The surface covered by the binder lay mainly along two helical stretches of a bacterial IS200/IS605 family transposase, where nonpolar and aromatic side chains sat among charged and polar ones.

Target sequence: MSSTHLSLHYHIIFGTKNHQPMIQSAWRGDLHAYLGGIIRTANGIAESVGGVSDHVHLLVGLRATHRLADVLRELKSVSSGWVHDEIGLSNFAWQEGYGAFTVSPSEPGAVRRYIEQQAEHHRTRTFREEYLELLRRSGAEFDERYVWY

The starting design, a 94-residue minibinder, met this surface with its second and fourth helices.

Starting sequence: MSLKELIDEFERLIKEFGRLLREGKDEEKEEETFEKIRETLAEMKEARRENPEEDVYEERKRVIEVMKKIAEELSKDKKIFIGAALMIFKYILQ

The two are predicted to dock like this:
């Protein structure tokens, strides 16, 4: 009998509004943990969450029933609410938009390691430089004006 | 189930989950209860979409207070399970 076998992994990236370094180290780990919690509560798998002061990376496994845009909207809305209510930064906002890239079943380890090394990676590279490289390698159509909107 | 019935069921499940997490003795039952919480939240989203103007202000306020009290009694790692559910509950019923 036929059955459905899926490996749906995504590398998700989004930054703060105007790329302001608003994700303070004192609560960054808590934010990453809550982003993972949101994914798990929405019936996904949170494989890795990381980032620095101006953006986050998630490696997630999703189900065929998930709509990617809905997942992203919930991630952003719920986590910004947490920052407003629990951290007290009422002016915190995410940028509009996001990056989301499929991950080959053979690559999750490399992506996880990349996410774990975000502080080191950004010693010499900005978020903009990183994101343009990811877009270029993926073959995604982009306009540099949209990257920062 | 109605939106208010789902909120009551969610509250019941959250109380049970909190107790299981405090005891830390039955991971299988913890996971089973969390699955029911996920299912109840999914049903709540649908019920809210169907009845966007139903007034549940008092029910929402009550359950938020319960969840905050439960979270205060848990270790940091275990708070995250309640905390994520709380944030989603607040979002659904805003």
């Amino acid at each position: 009998m036929s059955s459905t076998h899926l490996s749906l992994h995504y590398h998700i990236i989004f930054g703060t509004k105007n790329h302001q370094p608003m994700i303070q180290s004192a609560w960054r780990g808590d934010l990453h943990a809550y982003l993972g919690g949101i994914i798990r509560t929405a019936n996904g798998i949170a494989e890795s969450v990381g980032g620095v002061s101006d953006h986050v990376h998630l490696l997630v496994g999703l189900r065929a029933t998930h709509r990617l845009a809905d997942v992203l909207r919930e991630l952003k809305s719920v986590s910004s609410g947490w920052v407003h209510d629990e951290i007290g930064l009422s002016n915190f906002a995410w940028q509009e938009g996001y990056g989301a890239f499929t991950v080959s079943p053979s690559e999750p380890g490399a992506v996880r390691r990349y996410i774990e090394q975000q502080a080191e990676h950004h010693r010499t590279r900005t978020f903009r430089e990183e994101y343009l490289e990811l877009l270029r390698r993926s073959g995604a159509e982009f306009d540099e004006r949209y990257v920062w909107y | 189930m109605s939106l208010k019935e789902l909120i009551d069921e969610f509250e019941r499940l959250i109380k049970e989950f909190g107790r299981l997490l405090r005891e830390g003795k039955d991971e299988e039952k913890e996971e089973e209860t969390f699955e029911k919480i996920r299912e109840t939240l999914a049903e709540m989203k649908e019920a809210r979409r169907e009845n966007p103007e139903e007034d549940v202000y008092e029910e929402r306020k009550r359950v938020i207070e319960v969840m905050k009290k439960i979270a205060e009694e848990l270790s940091k790692d275990k708070k995250i399970f309640i905390g994520a559910a709380l944030m989603i509950f607040k979002y659904i019923l805003q």

All structures and binding effects were predicted from modelled interfaces, not measured. Each trial changed the best design so far, the incumbent, and was judged against it.

With Met87Lys in the binder's fourth helix, the complex was predicted to be far less stable. The methionine had rested against the target's Val78 and Trp82, whereas the lysine variant could not be placed reliably. Burying a charge beside those nonpolar groups was probably costly.

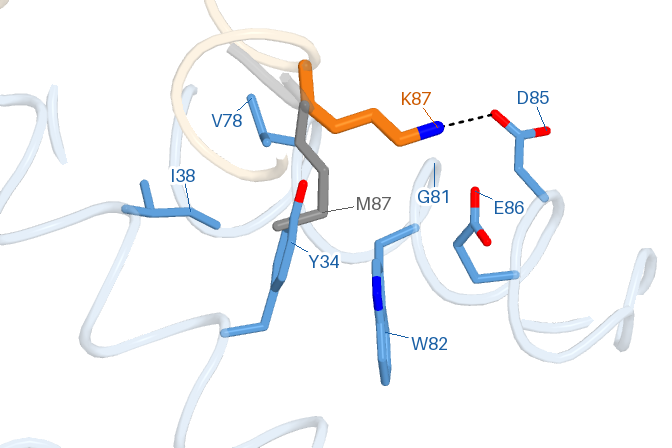
Met87Lys near the target's Val78 and Trp82, with the old side chain gray, the new one orange and target residues blue. Here and below, any dashes link polar atoms that lie close in one sampled model; the text follows the consensus of the predictions, so the two can differ.

Carrying Met87Ser, the modelled complex appeared far less stable than the incumbent. Serine still touched the target's Val78 and formed a hydrogen bond to Tyr34, but did not reach Trp82. A polar group must shed water to enter an interface, and one hydrogen bond may not have repaid that cost.

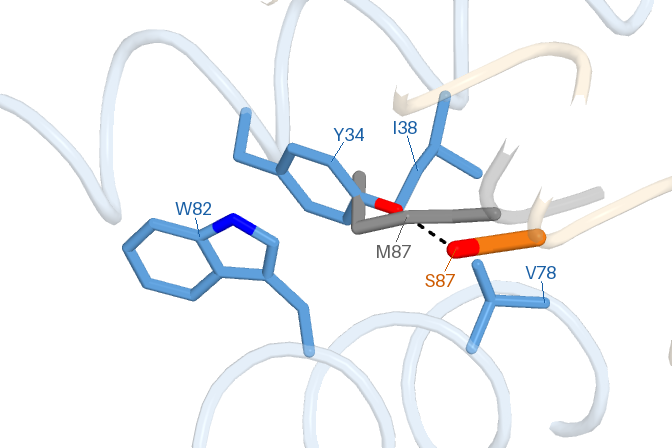
Met87Ser beside the target's Tyr34, Val78 and Trp82.

When Met87Arg was assessed, the binder was predicted to fall far short of the incumbent. As with lysine, no dependable bound arrangement emerged, suggesting that length could not compensate for charge near the target's Val78 and Trp82.

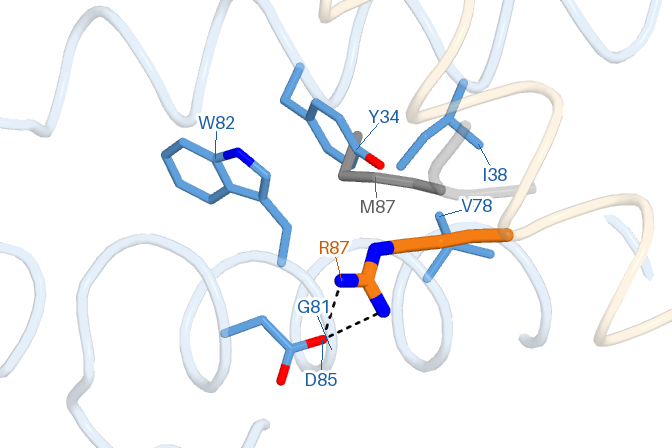
Met87Arg with the target's Val78, Trp82 and Asp85.

Given Phe34Ala and Arg38Ile in its second helix, the binder was expected to form a less stable complex. Phenylalanine had grazed the target's Arg40 and Thr41, while alanine grazed only Arg40. Isoleucine kept arginine's contacts with the target's Thr41 and Asn43 and added Arg40. Packing also shifted along the fourth helix, and neither change could be blamed alone.

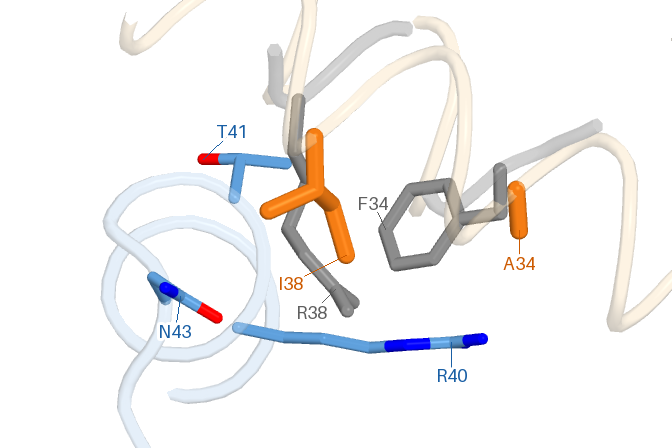
Phe34Ala and Arg38Ile by the target's Arg40, Thr41 and Asn43.

With Lys45Asn in the second helix, the computed complex looked far less stable than the incumbent. Lysine had formed a salt bridge with the target's Glu74, but the shorter, neutral asparagine found no lasting partner. That charge pair therefore seemed important.

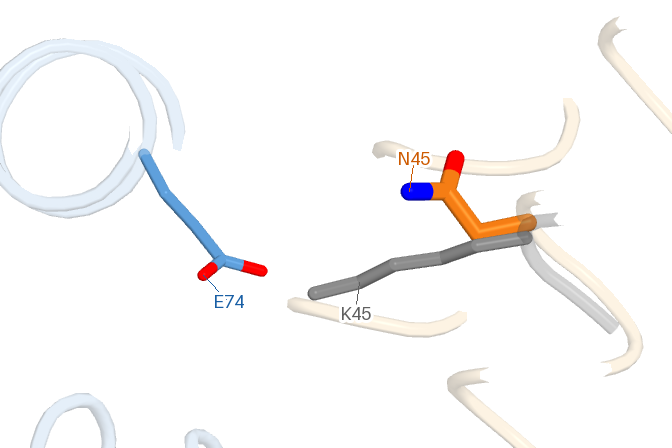
Lys45Asn and the target's Glu74.

Phe34Trp and Ala84Asn were assessed together, and the binder badly underperformed the incumbent in the prediction. No trustworthy placement was found. In the fourth helix, Ala84 had lain against the target's Gly37, where the absence of a side chain lets helices approach closely. Asparagine may have crowded that spot, though the bulkier tryptophan near the target's Arg40 and Thr41 could also have been responsible.

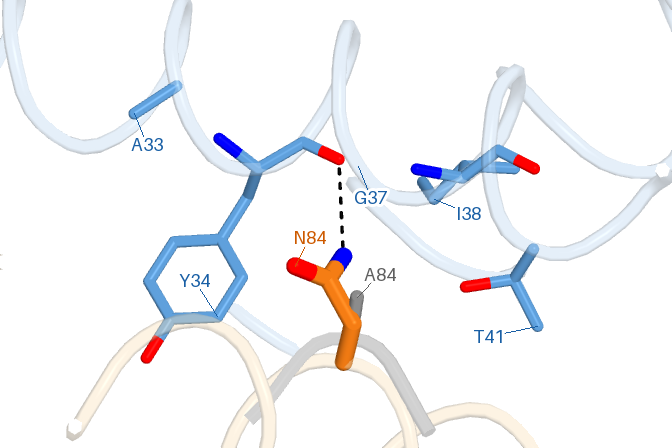
Ala84Asn among the target's Tyr34, Gly37 and Ile38.

Once the binder acquired Arg38Ser, the complex was predicted to be less stable. Arginine had leaned on the target's Thr41 and Asn43. Serine stayed against Thr41 and hydrogen-bonded to its backbone but lost Asn43, so broader packing may have been worth more than the new bond.

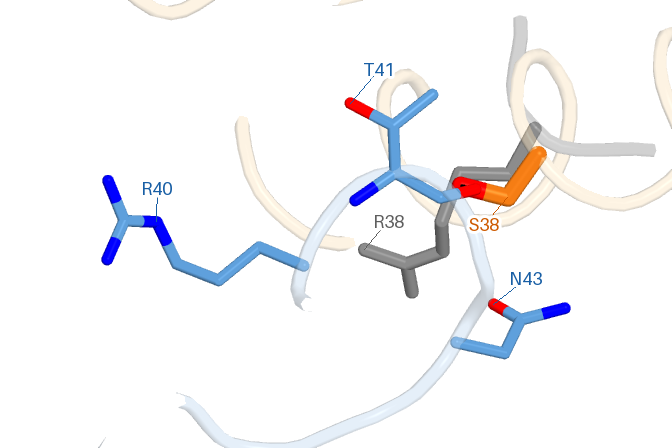
Arg38Ser next to the target's Thr41 and Asn43.

Carrying Ile88Thr in the fourth helix, the modelled complex appeared about as stable as the incumbent, which stayed in place. Isoleucine had touched the target's Ile38, Thr41 and Val78, while threonine touched only Thr41. Isoleucine's full reach was apparently dispensable.

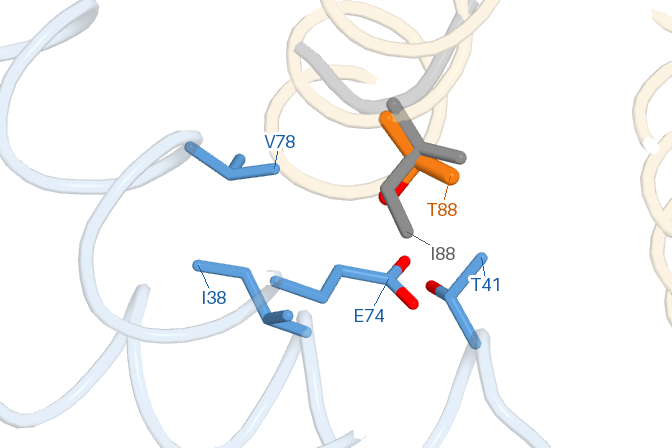
Ile88Thr facing the target's Ile38, Thr41 and Val78.

In the trial of Phe34Asn, the binder was predicted to perform far worse than the incumbent. Light contact with the target's Arg40 and Thr41 gave way to hydrogen bonds with its Asn43 and the backbone of Thr41. The interface also rearranged: the binder's Glu35 paired with target Arg63, its Arg38 replaced Lys45 as the partner of target Glu74, and its Ile88 left target Ile38 and Thr41. The added polar bonds seemingly came at the expense of a better overall fit.

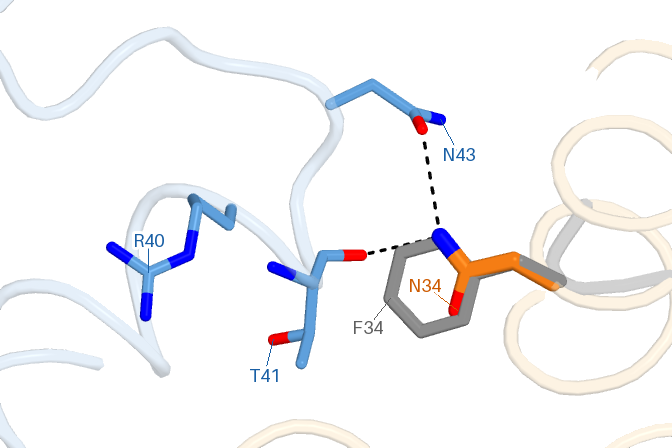
Phe34Asn near the target's Arg40, Thr41 and Asn43, with the old binder laid onto the new pose.

With Leu41Gln and Ile88His, the complex was expected to be far less stable. Leucine, in the second helix, had only brushed the target's Thr41, while isoleucine had sat against its Ile38, Thr41 and Val78. The variant had no convincing bound structure. A polar ring may have fitted that patch poorly, but its effect could not be separated from the glutamine's.

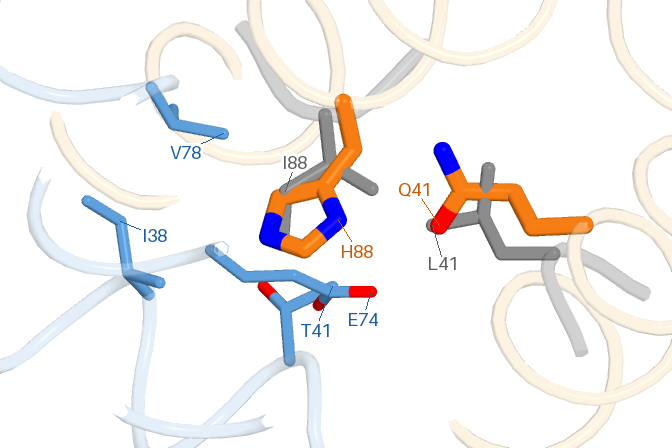
Leu41Gln and Ile88His with the target's Ile38, Thr41 and Val78.

Carrying Ile88Val, the modelled complex appeared more stable than the incumbent. Of isoleucine's three target partners, valine kept only Thr41, so the contacts did not explain the gain. Valine resembles threonine in shape but lacks its hydroxyl, which hinted that a compact, nonpolar side chain suited the site. This design became the incumbent.

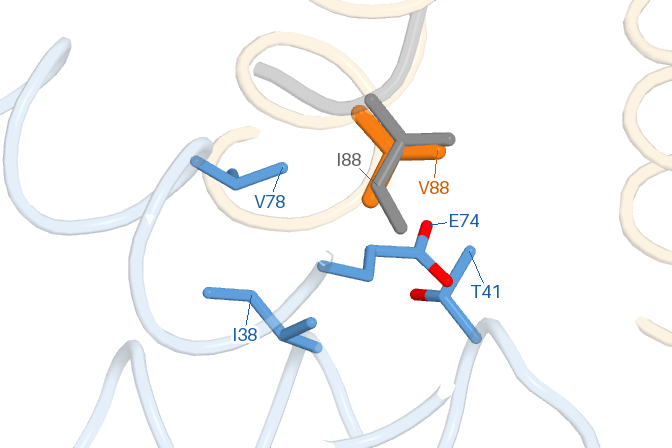
Ile88Val facing the target's Ile38, Thr41 and Val78.

When Gly83Gln was assessed, the binder was predicted to trail the incumbent by a wide margin. This fourth-helix glycine had just skimmed the target's Tyr34, whereas glutamine pressed against it and made a hydrogen bond. The added contacts did not account for the loss, though a side chain here may have hindered the helix's close approach.

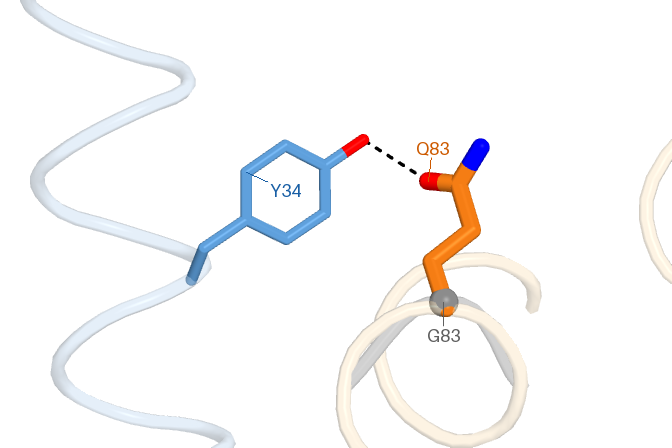
Gly83Gln and the target's Tyr34.

Given Lys45Arg and Tyr91Trp, the binder was expected to form a more stable complex. Arginine preserved the salt bridge to the target's Glu74. In the fourth helix, tyrosine had covered the target's Ser77 and Val78, and tryptophan extended to Glu74 as well, while the binder's Met87 lost touch with target Ile38. The broader ring, the new charged group or both could have helped, and the two changes were carried forward together.

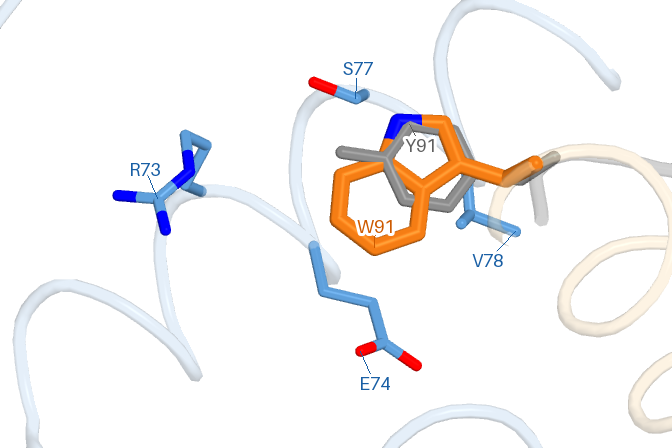
Tyr91Trp beside the target's Arg73, Glu74, Ser77 and Val78.

With Ala85Ser in the fourth helix, the computed complex looked about as stable as the incumbent. Both side chains scarcely reached the target's Thr41, consistent with a peripheral position that tolerated a hydroxyl. A few contacts came and went elsewhere, and the change was not kept.

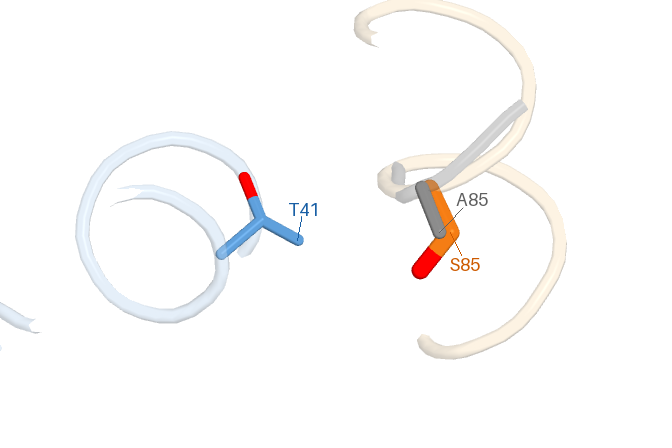
Ala85Ser and the target's Thr41.

Met87Gly was assessed, and the binder outperformed the incumbent in the prediction. Methionine's contact with the target's Trp82 disappeared, and glycine only grazed Tyr34 and Val78. Elsewhere, the binder's Phe34, Ile80 and Phe81 gained contacts with the target's Thr41, Asp30 and Gly37, respectively. Removing the side chain may have let the binder settle without burying a polar group, although serine, lysine and arginine had been tried in an earlier design. Glycine was carried forward.

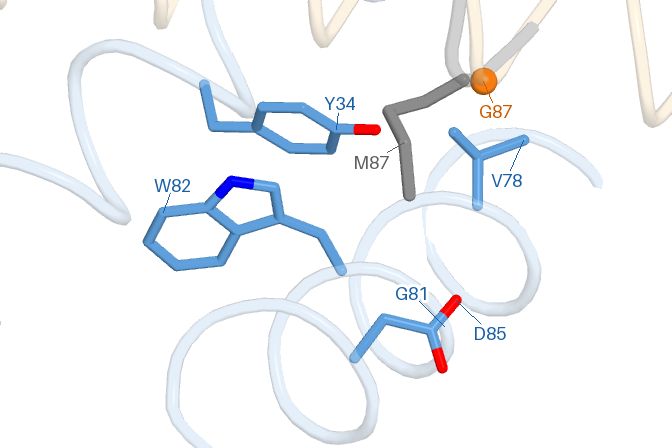
Met87Gly near the target's Tyr34, Val78 and Trp82.

Once the binder acquired Arg38Val, the complex was predicted to be about as stable as before. Valine touched the target's Thr41 and Asn43 as arginine had, though the binder's Phe34 slipped off Thr41. Set beside the serine result, this suggested that packing mattered more than charge at position 38. The incumbent kept its arginine.

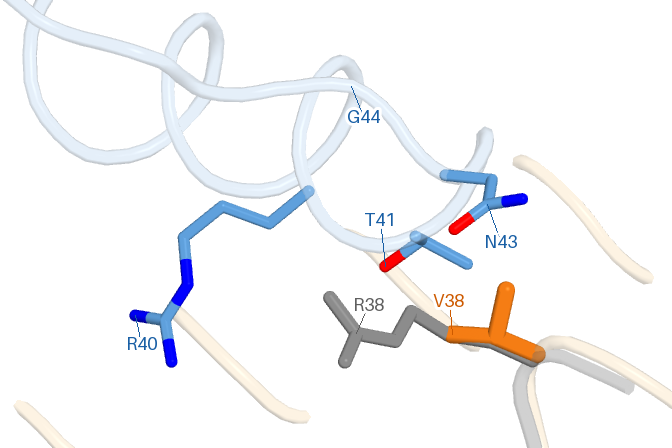
Arg38Val by the target's Arg40, Thr41 and Asn43.

Carrying Gly87Gln and Trp91Tyr, the modelled complex appeared far less stable than the incumbent. Glutamine lay against the target's Tyr34 and Val78, which glycine had hardly met, and tyrosine lacked tryptophan's contact with target Arg73. The binder's Ile80 also left target Asp30 and Tyr34, and its Phe34 left target Thr41. A polar side chain at 87 may again have disturbed the fit, but the smaller ring could have shared the blame.

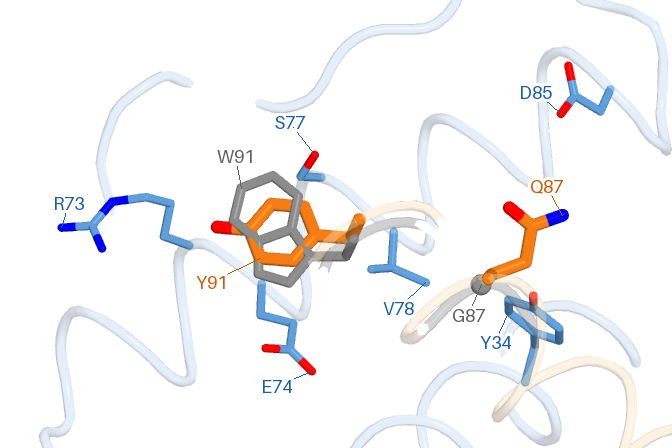
Gly87Gln and Trp91Tyr with the target's Tyr34, Arg73 and Val78.

The best design overall combined Lys45Arg, Met87Gly, Ile88Val and Tyr91Trp, and was predicted to bind far better than the starting design.

Final sequence: MSLKELIDEFERLIKEFGRLLREGKDEEKEEETFEKIRETLAEMREARRENPEEDVYEERKRVIEVMKKIAEELSKDKKIFIGAALGVFKWILQ

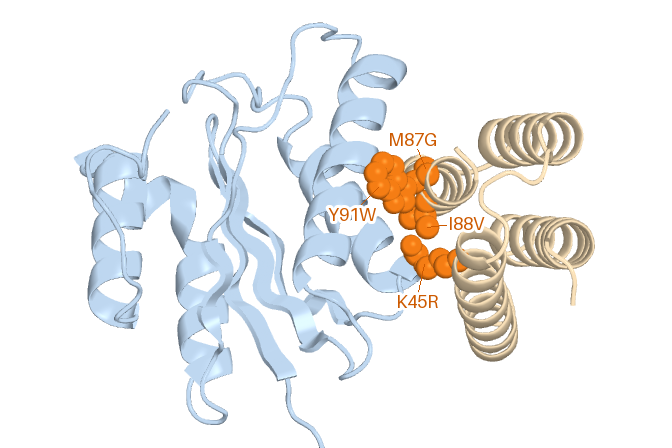
The final complex, with the target pale blue, the binder pale orange and side chains that differ from the start as orange spheres.

Against this target, the predictions favored a closely seated fourth helix with small central residues: Gly83, whose backbone hydrogen-bonded to the target's Tyr34, Ala84 over target Gly37, glycine at 87, and Val88 against target Ile38 and Thr41. Larger nonpolar groups flanked them, with the binder's Ile80 and Phe81 at one end and Trp91, adopted together with Arg45, at the other, across the target's Arg73, Glu74, Ser77 and Val78.

On the second helix, they favored a positive charge at 45 for the target's Glu74, phenylalanine at 34, and a side chain at 38 able to cover target Thr41 and Asn43. The binder's Lys76 and Lys90 paired with target Asp30 and Asp85, though neither lysine was varied. Above all, the predictions argued against losing the charge at 45 or placing polar side chains at 34, 83 or 87, even where these offered new hydrogen bonds.